Scientist: The target is UPF0235 protein emb_1c0171 from Actinomycetota: MGVVFGVKVTPKARSNGCDGWSGAELAVRVTAAPDRGQANAAVCAVIADALGVPKSSVRVVRGHTSRHKLVEVDGVDEPDLERAFGPRPTPLL

The starting nanobody, numbered sequentially, is: QLQLVESGGGLVQAGGSMRLSCAASRNIVDYLLGWHRQAPGKQRELVAKIIDDRTNYADSVKGRFTISRDNTKNTVYLQMNSLKVEDTAVYYCAAMHMRNFDDYWGQGTQVTVSS

Structure prediction before any mutation:
């Protein structure tokens, strides 16, 4: 079953990376600028790399123009997410 | 606040079918919706979820259960086919607002599958 979770994006960061959970959202830094989908592609790439899945398995479902996004990842489960990013506070997703 | 009310549970023989409904008190377009269940003595588990038109299922129910939604009626459904005794549980409708992640739960409806 694919996993859906919230992401808080920091664009124009010094480096790409994930900073763990901030409330219900995974904190993600990207070096990309916040326009024309560059940040969305970078967010998907960072998450895919951290989970060890193809980038095509990761998509922004909602919040395409917002720093607060909803992301879906195919081919992983909650244990995979917890292993990569730590236990998350909201078990519904 | 979003209120969720389940209906449609009850007693059914193994191999039978049942449809659960969950009525929401307001528009559900911006919510992730799902069904959880809790069997006696077990932890609550996610059974099915839907975001827009994308659906996901627990392995134990794949091919037997179908989640759907009707945004015009603010209702989410769980069609349960080929029911097994191990499907006996209290079923909960759940919603999470996709932007702020507030979650909401229904009161639950009992499903009992007899052999």
């Amino acid at each position: 079953m694919g996993v859906v979770f919230g992401v808080k994006v920091t664009p124009k960061a010094r480096s790409n990376g994930c900073d763990g959970w901030s409330g219900a959202e995974l904190a993600v830094r990207v070096t990309a600028a916040p326009d024309r989908g560059q940040a969305n592609a970078a967010v998907c790439a960072v998450i895919a790399d951290a989970l060890g899945v193809p980038k095509s398995s990761v998509r922004v479902v909602r919040g395409h123009t917002s720093r607060h996004k909803l992301v879906e990842v195919d081919g992983v489960d909650e244990p995979d997410l917890e292993r990569a990013f730590g236990p998350r506070p909201t078990p519904l997703l | 606040q979003l209120q969720l009310v389940e209906s449609g549970g009850g007693l059914v023989q193994a191999g039978g079918s049942m449809r659960l409904s969950c009525a929401a008190s307001r528009n559900i377009v911006d919510y992730l919706l799902g069904w959880h269940r809790q069997a006696p003595g077990k932890q609550r588990e996610l059974v099915a979820k839907i975001i827009d038109d994308r659906t996901n299922y627990a392995d134990s129910v794949k091919g037997r259960f179908t989640i759907s939604r009707d945004n015009t009626k603010n209702t989410v459904y769980l069609q349960m086919n080929s029911l097994k005794v191990e499907d006996t549980a209290v079923y909960y409708c759940a919603a999470m607002h996709m932007r702020n992640f507030d979650d909401y739960w229904g009161q639950g409806t009992q499903v009992t599958v007899s052999s």

Colleague: All structures and binding changes here are computational predictions, unconfirmed by measurement.

Scientist: What does D103F do in the binder's CDR3?

Colleague: The starting design cannot be placed reliably on the target, so the aspartate's contacts are unknown. Computed binding goes up, and this variant becomes the parent. F103 rests against target loop residues P91 and L93, whose nonpolar surfaces probably suit a ring better than a charge.

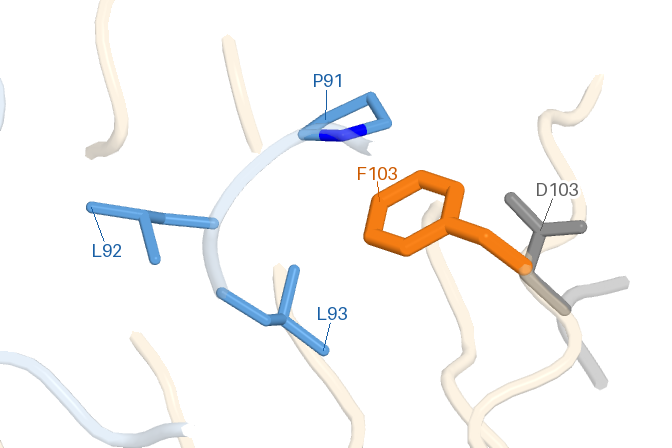
D103F beside target P91, L92 and L93, with the old side chain gray, the new one orange and target residues blue. These views use one predicted model apiece and draw its polar contacts as dashes; the text counts only contacts that most of the models share.

Scientist: In CDR2, D52 forms a salt bridge with target R62. What about D52E?

Colleague: Predicted affinity is about the same, so the parent stays. Glutamate keeps the bridge, apparently making the two acids interchangeable, and binder L32 picks up contact with target L70.

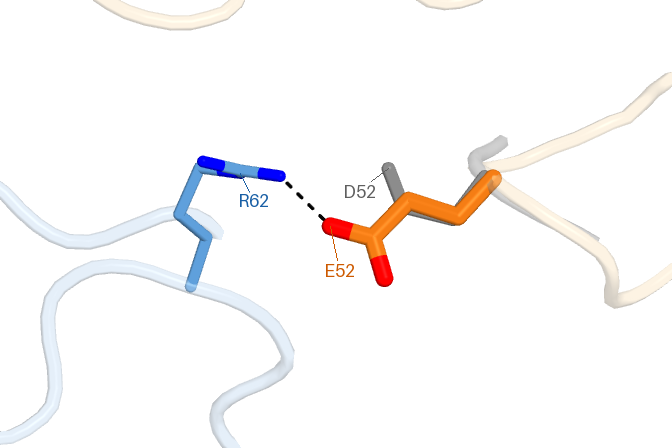
D52E with target R62.

Scientist: And Y57F, where the CDR2 tyrosine only grazes target M1?

Colleague: It is predicted to be tolerated, without a gain, and is not kept. Phenylalanine grazes M1 too, suggesting the hydroxyl contributes little.

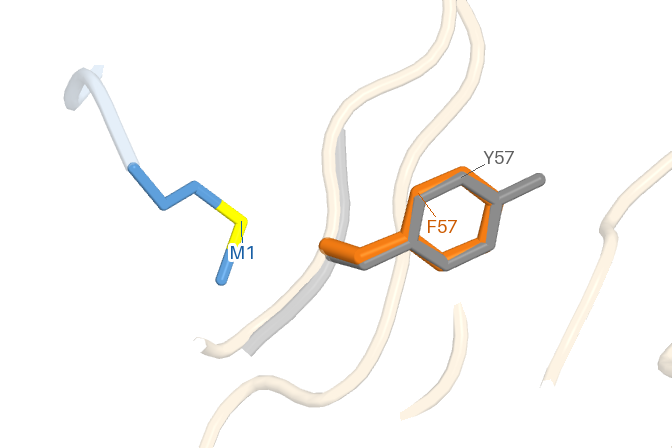
Y57F near target M1.

Scientist: T55P and N56S come together in CDR2. T55 has no lasting target contact, while N56 lies against target M1. How does the pair fare?

Colleague: It comes out ahead in the prediction, and both substitutions carry forward. S56 still meets M1 and P55 has no steady partner, so the contacts don't explain the gain. Proline might stiffen the loop, but neither substitution can be credited alone.

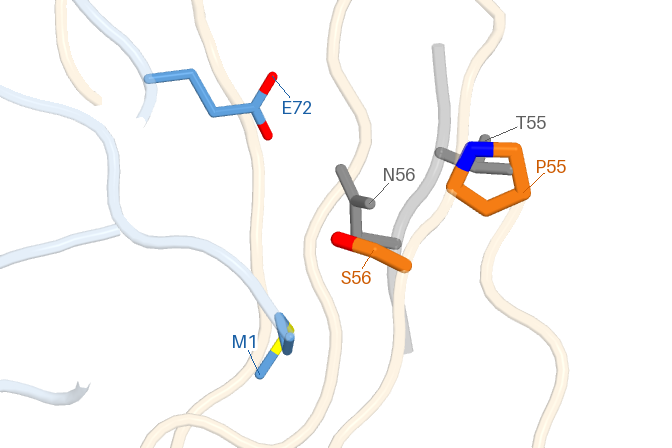
T55P and N56S with target M1 and E72.

Scientist: F101 in CDR3 sits against target G6, A24, E25 and L70. What happens with F101E?

Colleague: Predicted affinity falls sharply, so F101 stays. The variant has no reliable bound arrangement. It probably suffers from losing the ring's packing and bringing a negative charge near target E25.

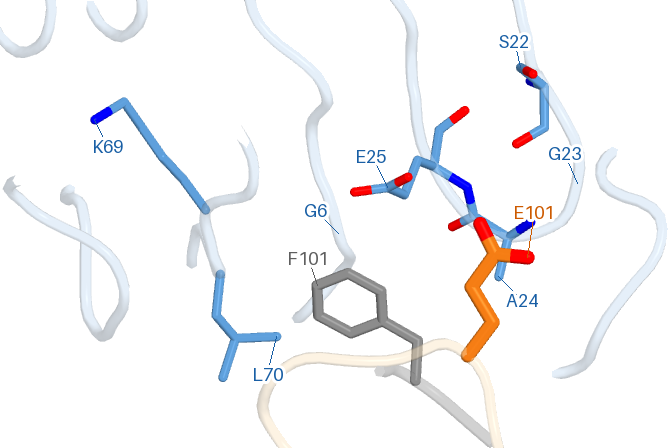
F101E laid onto the parent's pose, with target G6, S22, G23, A24, E25, K69 and L70.

Scientist: R99D reverses a CDR3 charge that has no steady target partner. What follows?

Colleague: Predicted affinity rises, making this the parent. D99 forms a salt bridge with target R62, as does binder D30, while binder D52 loses its own. An acid plausibly suits the surroundings of R62 better than another arginine.

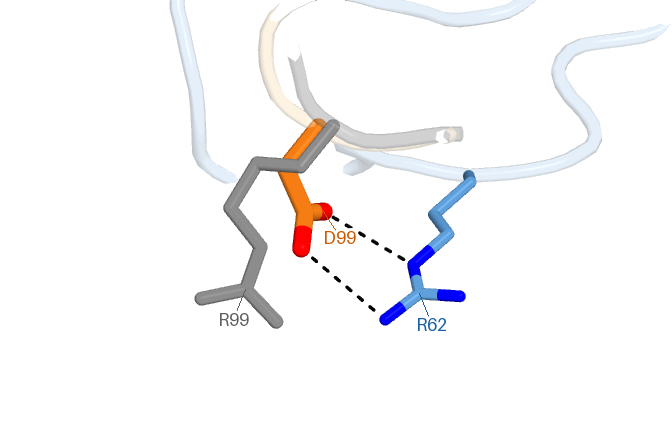
R99D with target R62.

Scientist: What about A95L, at a CDR3 alanine that just brushes target L93?

Colleague: Computed binding goes down, and alanine is retained. Leucine also only brushes L93, so the contacts give no clear reason. Its bulk may disturb the base of the loop.

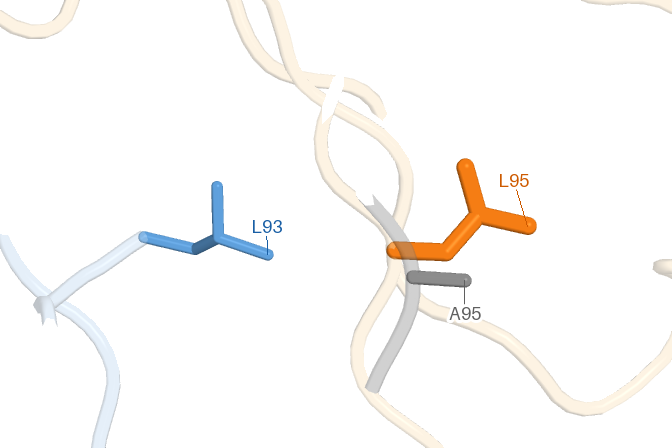
A95L near target L93.

Scientist: Back at binder Y57, with its faint contact to target M1, what does Y57R do?

Colleague: Computed binding holds level, and the parent is unchanged. Arginine hardly reaches M1 either. With tyrosine, phenylalanine and arginine all similar, this position looks peripheral.

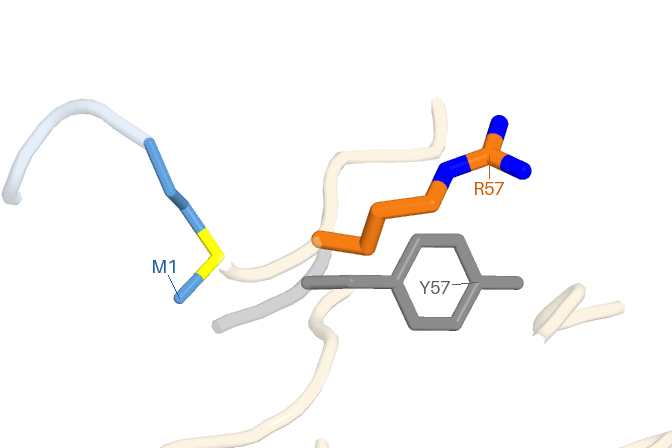
Y57R near target M1.

Scientist: Binder D99 pairs with target R62, and binder F101 contacts target G6, E25, K69 and L70. How about D99L with F101I?

Colleague: The pair is predicted to be severely damaging and is dropped. L99 has no steady partner, and I101 meets only target A24 and E25. Binder D52 replaces D30 in bridging to R62, and binder H36 loses its packing against target L93. Losing the charge and losing the ring could both matter, but their effects aren't separated.

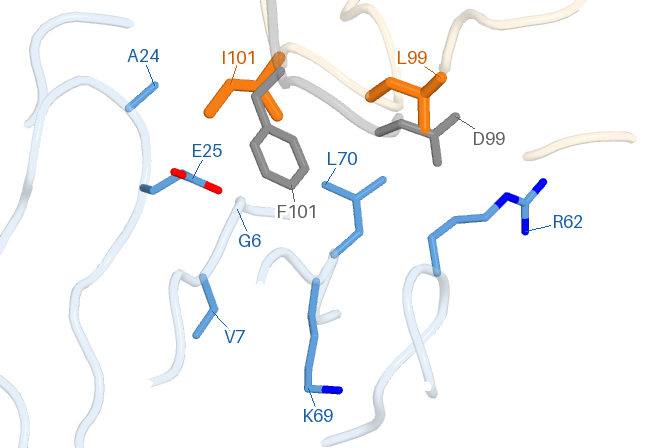
D99L and F101I with target G6, V7, A24, E25, R62, K69 and L70.

Scientist: Also in CDR3, M98 lies against target R62 and L70, and F103 against target P91 and L93. What comes of M98L with F103N?

Colleague: That variant comes out far behind in the prediction, so neither is kept. L98 retains only R62, and N103 touches target L92 instead. Binder H36 loses its hydrogen bond to the L92 backbone, and binder L46 and K49 leave L93. New contacts, from binder V29 and D52 to target R62 and binder R54 to target R59, don't compensate. A loosened hold on the target's loop may be responsible, though either substitution could contribute.

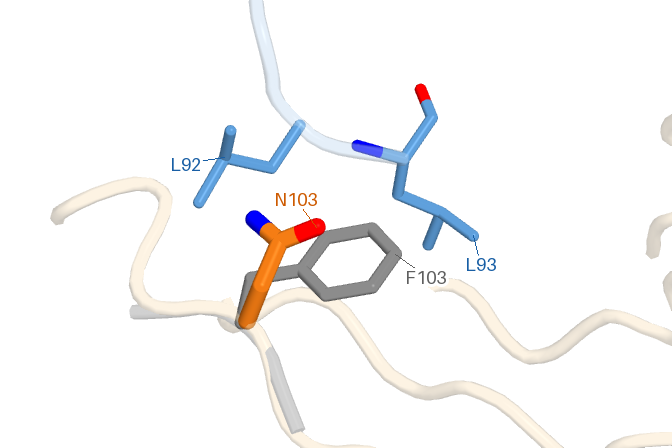
F103N with target L92 and L93, the parent laid onto the variant's pose.

Scientist: A58 in CDR2 skims target M1. Does A58V change anything?

Colleague: Predicted affinity is essentially unchanged, and A58 remains. Valine makes fuller contact with M1, but extra packing at this chain end seems to be worth little.

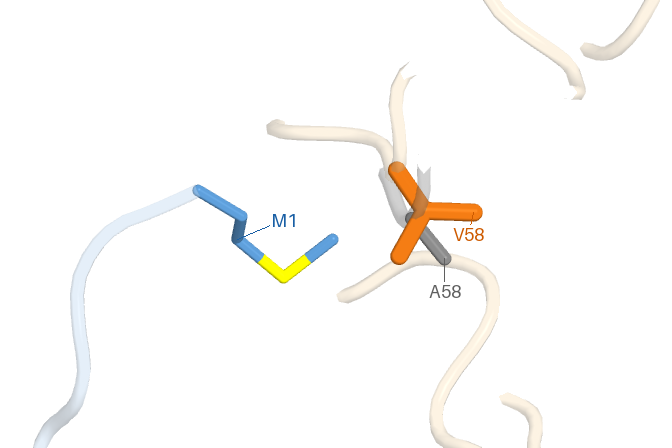
A58V beside target M1.

Scientist: And A94D, where the CDR3 alanine rests against target L93?

Colleague: Predicted affinity decreases, so the parent stands. Aspartate scarcely touches L93, and binder H36 loses contact with that leucine too. A charge probably fits poorly in this nonpolar spot.

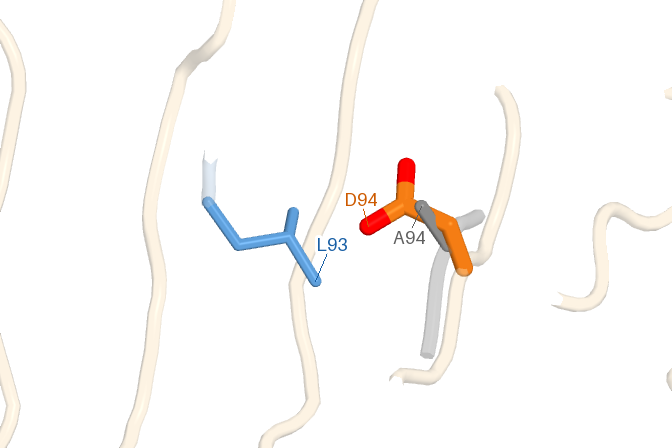
A94D beside target L93.

Scientist: I51 in CDR2 lightly touches target strand residues V4, V61 and E72. What does I51V give?

Colleague: It comes out behind in the prediction and is set aside. Valine stays in light contact with V4 and V61 but no longer reaches E72. The extra carbon may help fill space, though such faint contacts explain little.

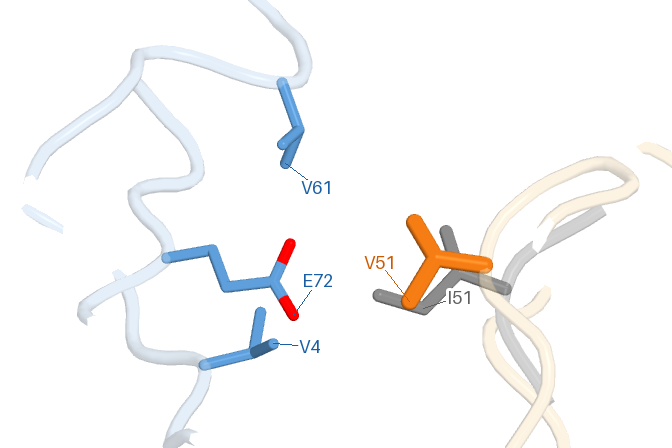
I51V with target V4, V61 and E72.

Scientist: In CDR1, L32 presses against target V4 and L93. What does L32V give?

Colleague: It is predicted to be advantageous and becomes the parent. V32 keeps only L93, while binder I51 now packs against V4 and binder H36 loses its L93 contact. The smaller side chain may let its neighbors settle better.

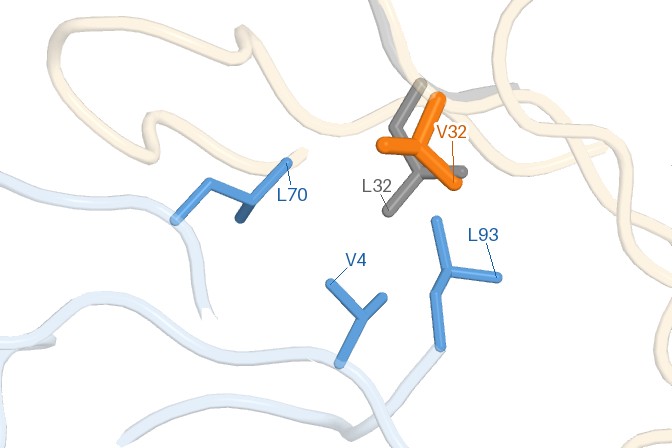
L32V with target V4, L70 and L93.

Scientist: With binder V32 touching target L93, how does V32I fare?

Colleague: Computed binding goes down, so valine stays. Isoleucine reaches target V4, L70 and L93, but binder K49 loses contact with V4. Both leucine and isoleucine touch more of the target than valine yet trail it, which suggests that bulk here crowds other interactions.

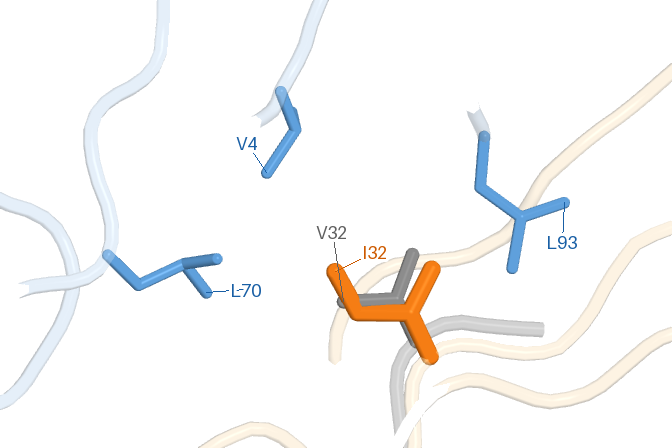
V32I with target V4, L70 and L93.

Scientist: What about F103V, replacing the ring that lies on target P91 and L93?

Colleague: Predicted affinity falls, and F103 is retained. Valine has no lasting target contact, and binder H36 loses its hydrogen bond to the backbone of target L92. Being nonpolar seems insufficient without phenylalanine's reach.

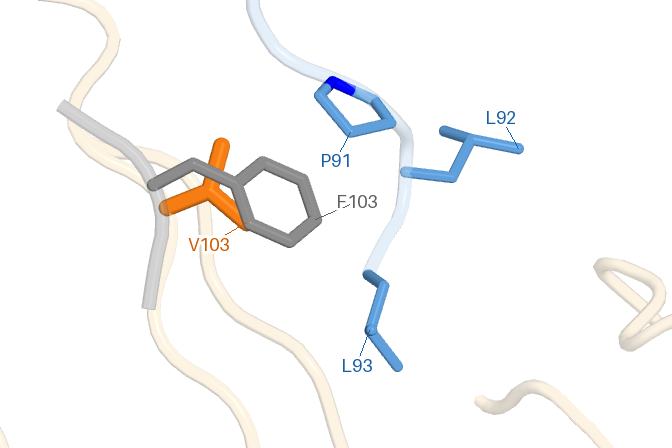
F103V with target P91, L92 and L93.

Scientist: Which design ranks best overall?

Colleague: The one carrying L32V, T55P, N56S, R99D and D103F, which comes out far ahead of the start in the prediction and has a confidently modelled interface: QLQLVESGGGLVQAGGSMRLSCAASRNIVDYVLGWHRQAPGKQRELVAKIIDDRPSYADSVKGRFTISRDNTKNTVYLQMNSLKVEDTAVYYCAAMHMDNFDFYWGQGTQVTVSS

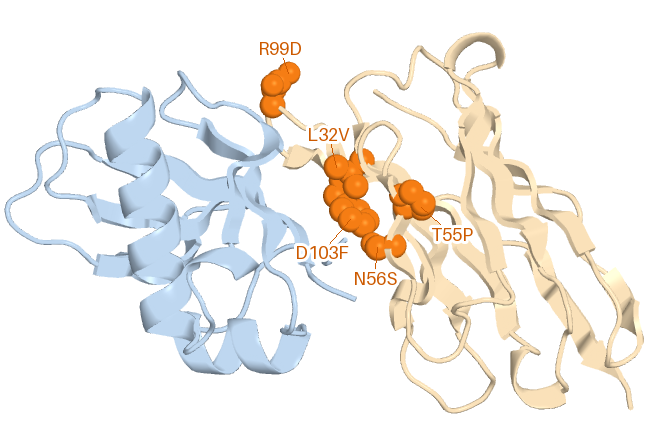
The whole final complex, with the target pale blue, the binder pale orange and side chains that differ from the start as orange spheres.

Scientist: So what does this target want from a binder?

Colleague: The predictions favor two aromatic anchors in CDR3: F101 against target G6, E25, H68, K69 and L70, and F103 against target P91 and L93. Binder V32, L46, K49 and W105 add packing around that target loop, while binder H36 and K49 hydrogen-bond to the backbones of target L92 and G2, respectively.

They also favor acids near target R62, supplied by binder D30 and D99, with M98 packing alongside. In CDR2, I51 meets target V4, R54 pairs with target E72, and P55 with S56 is preferred as a pair. Positions 52, 57 and 58 accept the substitutions tried.

For predicted binding, avoid replacing either ring with a smaller or charged side chain, putting an acid at binder position 94, enlarging V32 or A95, or shortening I51.